Side chains at the interface of a minibinder and UboC

A tryptophan, its broad ring set among the charged side chains of a helix, is the landmark of this site on UboC, a protein from Kayvirus. The binder is a helical miniprotein of 84 residues. Every structure here is predicted, and every verdict on binding is computed from those structures rather than measured.

The target sequence: MNKEQAKLKFETSIINYENQIKFLDPASMYTRGLIDAKGYSKLALKELEDTGKHSYEDTTWKDSYAKVFTDEEILEFLLSKPRVIFKGNQEKLDEIKKERDKKWKEATKDLPKGSPLGDLSKENYEKFWGALQWSREEREKLTQESRAYYENYLKEIKENK

The starting binder: MNVDDIKHPLAREAMKDILEVAENKDEMDAAELFINLDKAVENFIRQVQFFDPEEGKEEAKEIVAKSGFSDDTKRLINEILDSY

Predicted starting complex, target first:
């Protein structure tokens, strides 16, 4: 990839990162990763401008480096990603994580510092791992709810064209 | 696969942090261990999220599988990876 192609790729990536972020919960881990990737792309442009070289590789849009994607294309891409949290669901995710952490703390409260998890009673060992299973199931439900919302939103966009 | 084979420098450093937390498990109670592992894994996932998160998770799981950690510690790291 030559200098002009690299510049165009980073500029286009920045625009596409912003266009993804607008659909997403701003506090979610996926969105924070996009904010970081946008920042790395901006630093890569400065490095390219200053030195003629770049060290950062952006693989997010492997098939197209110069295309600004439409809202339909962005939503189709985001809906293809597991565990993407769309705007409006982060509070529920935070509640699930808080309850998971509470369940873990209660299951391990009598375990001395440095003791292995195998020293837990059978009941508390099952509660500890059960909290992980429970939180994963709850996150999956939330992910499916978010996805259904945006699948319907995408359908409406396509019908109003 | 070992940690030095991870291509992305920030992901490689984040994986080292996961391993360091696990190595120091005897200095923590179980809740501290979990919280520190959860933070370290979250940071690792953030680094791989915009490259190839599925490949990154598989590499992390392979490194953990080849480690000398206890089965419970390996399971804990893998389950946290899968929660993201």
């Amino acid at each position: 990839m030559n200098k002009e192609q690299a510049k165009l790729k980073f500029e286009t990536s920045i625009i596409n990162y912003e266009n993804q972020i607008k659909f997403l919960d701003p506090a979610s881990m996926y969105t924070r990763g996009l904010i970081d990737a946008k920042g790395y792309s901006k630093l890569a442009l400065k490095e390219l401008e200053d030195t003629g070289k770049h060290s950062y590789e952006d693989t997010t849009w492997k098939d197209s480096y110069a295309k600004v994607f439409t809202d339909e294309e962005i939503l189709e891409f985001l809906l293809s990603k597991p565990r993407v949290i769309f705007k409006g669901n982060q509070e529920k995710l935070d509640e699930i994580k808080k309850e998971r952490d509470k369940k873990w703390k209660e299951a391990t409260k009598d375990l001395p510092k440095g003791s292995p998890l195998g020293d837990l009673s059978k009941e508390n060992y099952e509660k500890f791992w059960g909290a992980l299973q429970w939180s994963r199931e709850e996150r999956e439900k939330l992910t499916q709810e978010s996805r259904a919302y945006y699948e319907n939103y995408l359908k409406e966009i396509k019908e109003n064209k | 696969m070992n940690v030095d084979d991870i291509k992305h420098p920030l992901a490689r450093e984040a994986m080292k942090d996961i391993l360091e937390v696990a190595e120091n498990k005897d200095e923590m109670d179980a809740a501290e261990l979990f919280i520190n592992l959860d933070k370290a894994v979250e940071n690792f996932i953030r680094q791989v999220q915009f490259f190839d998160p599925e490949e990154g998770k598989e590499e992390a799981k392979e490194i953990v599988a080849k480690s000398g950690f206890s089965d419970d510690t390996k399971r804990l790291i893998n389950e946290i990876l899968d929660s993201y």

Each mutant is compared with the baseline, the best design so far. Edits always refer to the binder. The first baseline is the starting design, which the prediction cannot place on the target with confidence.

The first mutant combines D38H, D72N and E79A, and the predicted outcome for binding is a decline. The edits remove acidic side chains from helix 2, a loop and helix 4. Neither design has a reliable pose, so contacts cannot explain the result.

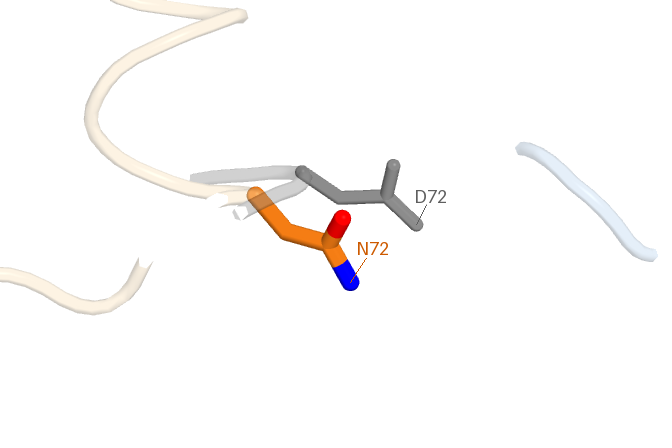
D72N, with the old binder laid onto the new pose, the old side chain gray and the new one orange; target residues, blue in other close-ups, are too distant to appear. Throughout, dashed lines are the polar contacts of just the one model drawn; the description keeps to bonds found in a majority of the models.

I'd call E27W, A30E and D38W together a predicted loser for binding the target. They put bulky rings on helices 1 and 2 and a charge in place of a small alanine. The placement is still too uncertain to show why this fares worse.

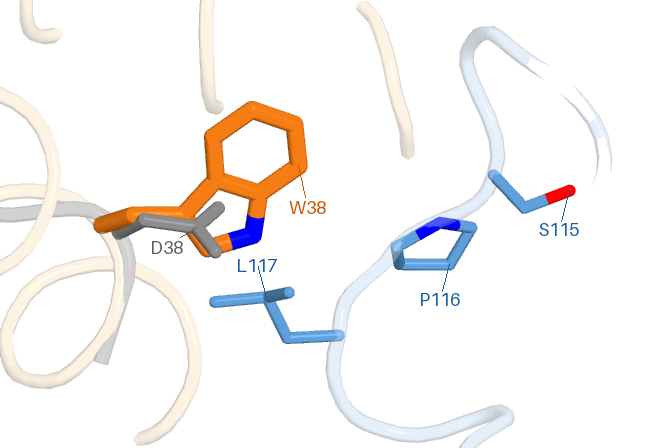
D38W near target Ser115, Pro116 and Leu117, with the old binder laid onto the new pose.

D29T is predicted to be favorable for binding. The binder now takes a definite pose, with its loop residue Thr29 against target Lys113. An aspartate might seem the natural partner for lysine, but threonine may better suit the lysine's hydrocarbon stem or the shape of the loop. This mutant becomes the baseline.

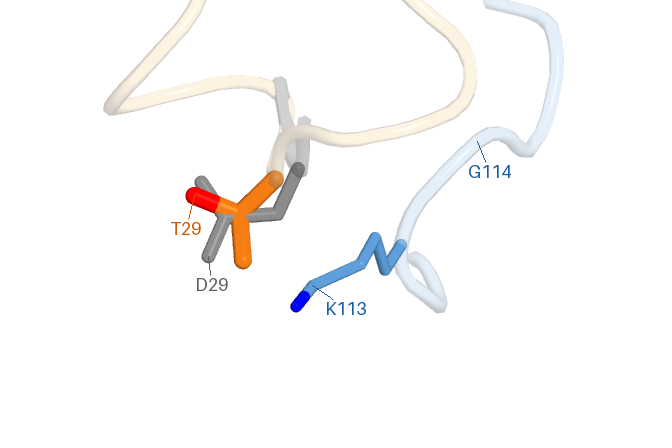
D29T beside target Lys113 and Gly114.

The form carrying I45W and E79D is predicted to grip the target far less tightly, and its pose becomes uncertain. In the baseline, binder Ile45 rests on target Met29, while binder Glu79 lies against target Trp129 and Leu132 and forms a salt bridge with Arg136. Tryptophan may crowd the methionine, or the shorter aspartate may fall short of the arginine.

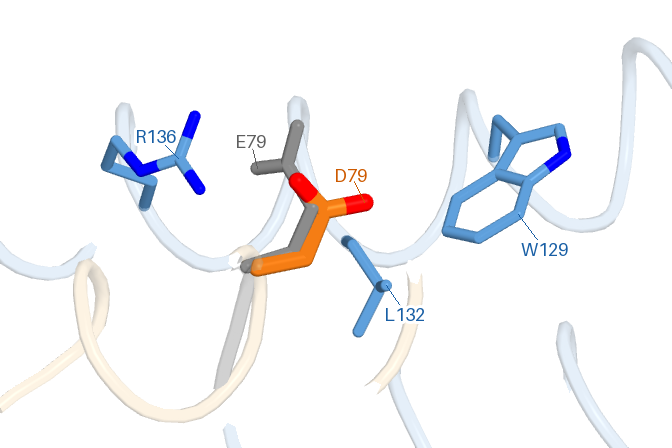
E79D laid onto the earlier pose, with target Trp129, Leu132 and Arg136.

Swapped into the baseline, F34H and E42W severely impair predicted binding. On helix 2, Phe34 had nestled against target Arg100, Trp104 and Leu132, and Glu42 against target Met29. No dependable pose remains. Polar histidine is plausibly a poor substitute in a largely greasy pocket, though the added tryptophan could also be responsible.

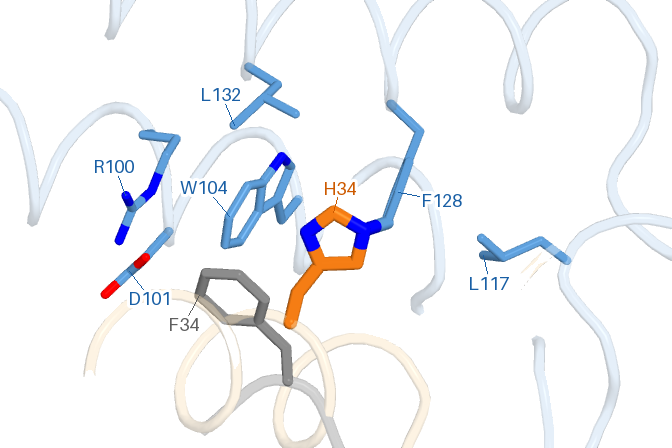
F34H among target Arg100, Trp104, Leu117, Phe128 and Leu132.

A single edit, A30Y, is made to the binder, and the computed outcome is a decline. Binder Ala30, early in helix 2, touches target Thr108. Tyrosine instead reaches target Leu111, Leu117 and Phe128, and binder Arg46 picks up target Met29. Extra contact need not mean a better fit: the ring may keep this end of the helix from seating comfortably.

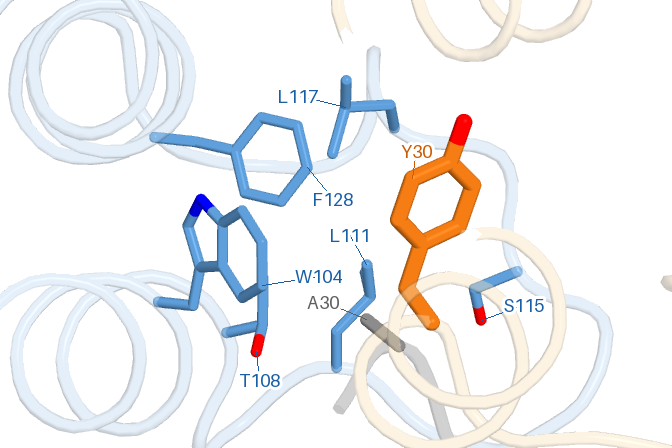
A30Y with target Thr108, Leu111, Leu117 and Phe128.

I'd call A31T with F50L about neutral for predicted binding. Binder position 31 trades packing against target Lys105 for a hydrogen bond to Thr108. Binder Leu50 keeps target Gly33 but loses Ala37, and its backbone hydrogen bond moves from target Thr59 to Thr60. Other hydrogen bonds come and go, so gains and losses may cancel. The baseline stands.

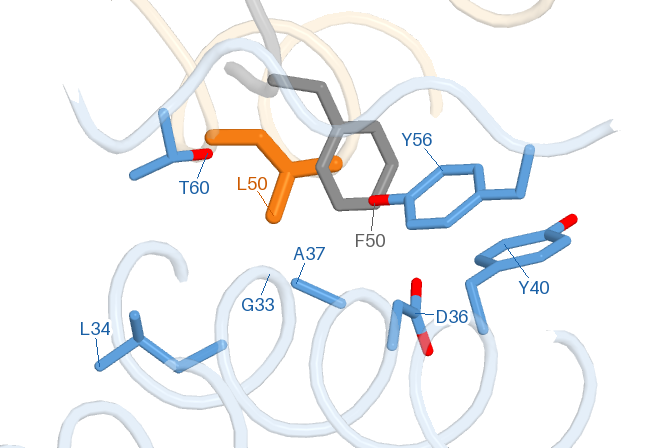
F50L near target Gly33, Ala37, Tyr40 and Thr60.

The pair K25T and E42D is roughly neutral for modelled binding. Binder position 25 only grazes target Gly114 with either side chain. Binder position 42 exchanges contact with target Met29 for a salt bridge to Lys97. That gain is perhaps offset as binder Gln49 loses its hydrogen bond to target Tyr30 and binder Tyr84 leaves Met29. Neither edit is kept.

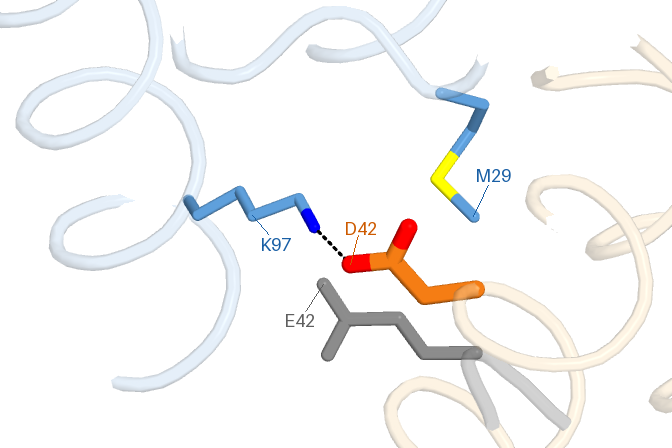
E42D with target Met29 and Lys97.

The R75I form is expected to grip the target about as tightly as the baseline, and is not carried forward. Either side chain on helix 4 leans on target Trp129, suggesting that the charge is dispensable. Binder Lys25 gains a hydrogen bond to the backbone of target Gly114, while binder Asp72 and Glu79 shed some contacts.

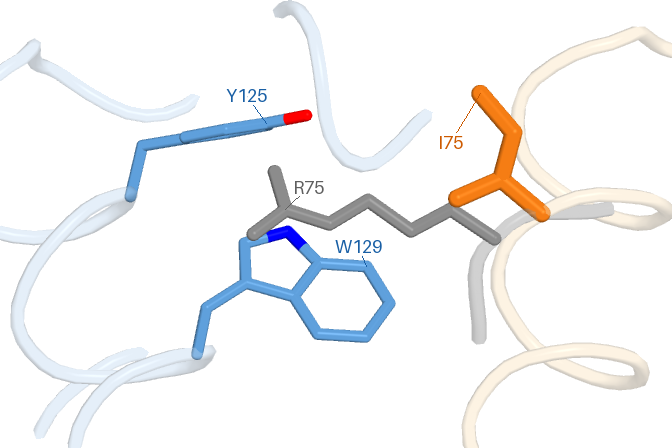
R75I beside target Tyr125 and Trp129.

Introduced together, A30Y and R75W impair predicted binding. The contacts of binder Ala30 with target Thr108 and binder Arg75 with target Trp129 give way to an unsettled pose. The tyrosine is unfavorable alone, so it is a reasonable suspect, but the tryptophan's share is unknown.

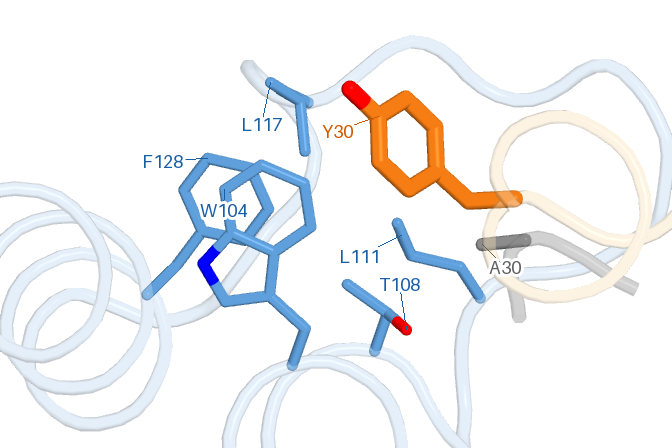
A30Y amid target Trp104, Thr108, Leu111, Leu117 and Phe128.

The next mutant carries M28W, A31I and R75W, and the predicted outcome is a steep decline, with no trustworthy placement. In the baseline, binder Met28 makes a backbone-to-backbone hydrogen bond with target Gly114, and binder Ala31 sits against target Lys105. Larger side chains may prevent this close approach, or the ring at position 75 may crowd target Trp129.

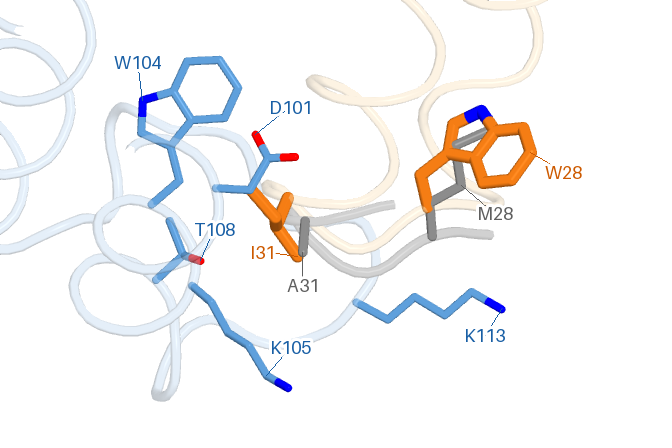
A31I and M28W near target Trp104, Lys105, Thr108 and Lys113.

I'd call the combination of I35V, E42G and F51W a loser for computed binding. Binder Ile35 and Phe51 had only brushed target Lys105 and Thr59, respectively, while binder Glu42 met target Met29. The mutant cannot be placed reliably. Glycine may loosen helix 2, but its effect is not separable from the others.

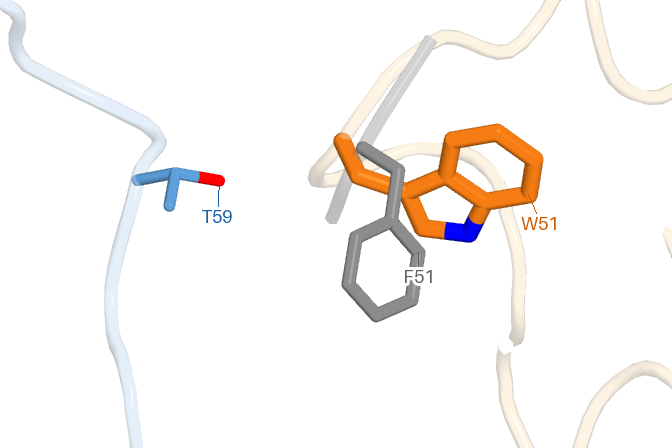
F51W laid onto the earlier pose, beside target Thr59.

The set D38W, Q49W and Y84D is predicted to be unfavorable for binding, and leaves the pose in doubt. Binder Asp38 had formed salt bridges with target Lys97 and Arg100, binder Gln49 had hydrogen-bonded to the backbone of target Tyr30, and binder Tyr84 had touched target Met29. Added bulk, or a charge beside the methionine, could account for the loss.

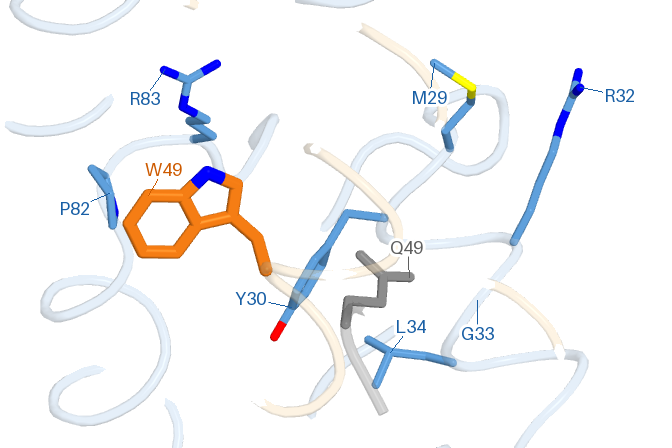
Q49W with target Met29, Tyr30, Gly33 and Arg83.

With A31T, E42D and R46E, the binder is modelled to grip less tightly and has no clear pose. Binder Arg46 had lain along target Arg32 and Gly33 and paired with Asp36, which a glutamate would tend to repel. The other two edits each appear in a neutral mutant, so the charge reversal is the likeliest cause, though it is not tested alone.

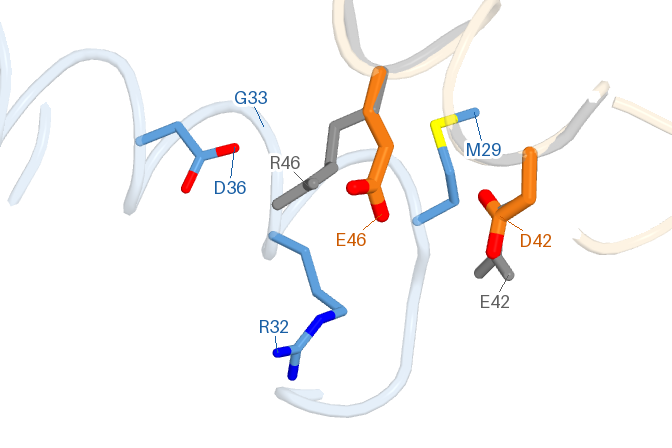
R46E and E42D laid onto the earlier pose, with target Met29, Arg32, Gly33 and Asp36.

Placed in the baseline, E27Y, A31V and E79F sharply impair predicted binding, leaving no convincing pose. Binder Glu27 had hardly met target Lys113, so the other edits look more consequential. Valine adds bulk where alanine meets target Lys105, and phenylalanine cannot keep the salt bridge to target Arg136.

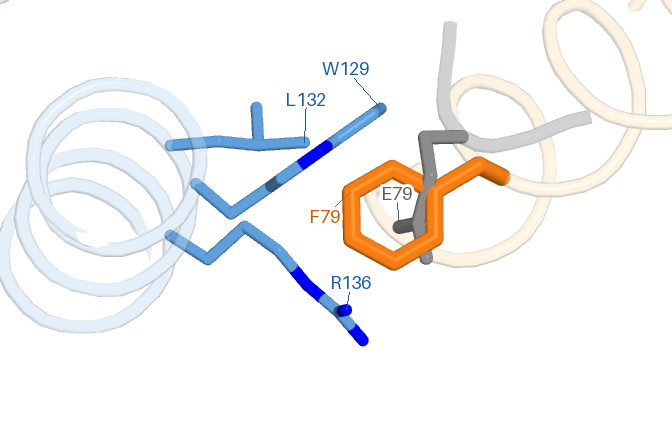
E79F with target Trp129, Leu132 and Arg136.

The binder next receives D38T, R75P and L76Y, and the predicted outcome is a large improvement. Binder Thr38 gives up the salt bridges and only skims target Arg100 and Trp104, while binder Pro75 makes no lasting contact. Binder Tyr76 lies against target Trp129 and Leu132, where leucine had met Phe128 and Trp129.

Elsewhere, binder Phe34 gains target Leu117 and Trp129, and binder Ile35 gains target Asp101. Binder Thr29 and Ala30 leave target Lys113 and Thr108, and binder Asp72 loses its hydrogen bond to target Tyr125. The binder seems to reseat itself on the aromatic patch, though no single edit can take the credit. All three enter the baseline.

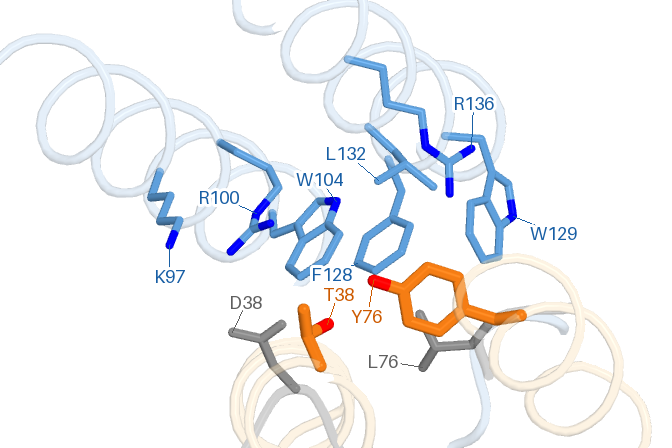
L76Y and D38T with target Lys97, Arg100, Trp104, Phe128, Trp129 and Leu132.

I'd call Q47Y with Q49L a predicted winner for binding the target. Binder Tyr47 rests against target Asp36, which glutamine scarcely reached, and binder Leu49 keeps the contact with target Tyr30. Binder Phe51 gains target Tyr40, and binder Asp72 recovers its bond to target Tyr125. Less polar side chains may fit this end of helix 2 more snugly against the target. Both edits are kept.

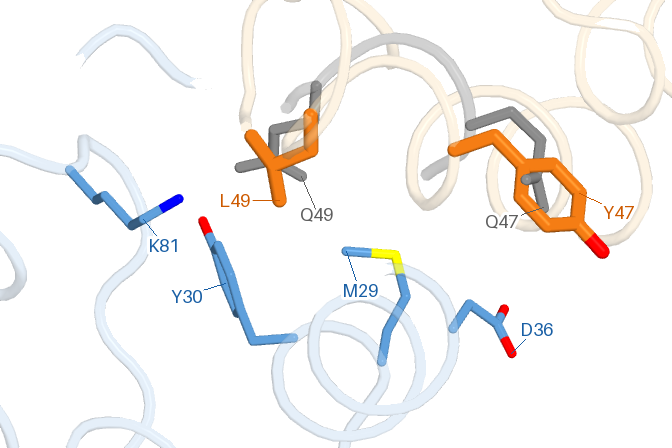
Q49L and Q47Y with target Met29, Tyr30, Asp36 and Lys81.

The best design in the series carries D29T, D38T, Q47Y, Q49L, R75P and L76Y. It ranks far above the start in predicted binding, and its interface is modelled with confidence.

Its sequence: MNVDDIKHPLAREAMKDILEVAENKDEMTAAELFINLTKAVENFIRYVLFFDPEEGKEEAKEIVAKSGFSDDTKPYINEILDSY

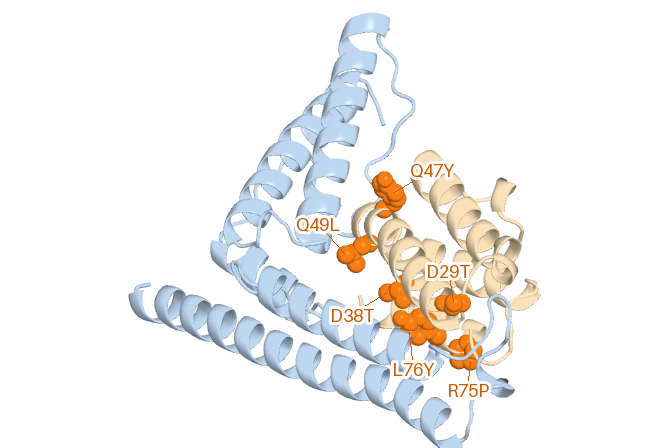
The whole final complex, target pale blue and binder pale orange, with side chains that differ from the start as orange spheres.

The predictions favor a binder whose helix 2 joins two largely hydrophobic patches. At one, binder Phe34 sits among target Trp104, Leu117, Phe128 and Trp129, supported by the binder's Ile35, its small Ala30 and Ala31, and Tyr76 on helix 4. At the other, binder Ile45, Leu49, Phe50 and Phe51 spread aliphatic and aromatic side chains along the target helix from Met29 to Tyr40, with binder Tyr47 alongside.

Around these patches, the favored design matches charges: binder Glu79 with target Arg136, binder Arg46 with target Asp36, and binder Glu42 with target Lys97. Threonine is preferred to aspartate at binder position 29, and the best design does without charge at 38 and 75. The predictions argue against tyrosine at binder position 30. Less directly, because those edits come in groups, they also discourage a polar ring at 34, an acid at 46, loss of glutamate at 79, larger hydrophobic side chains at 31, and tryptophans crowded into the interface.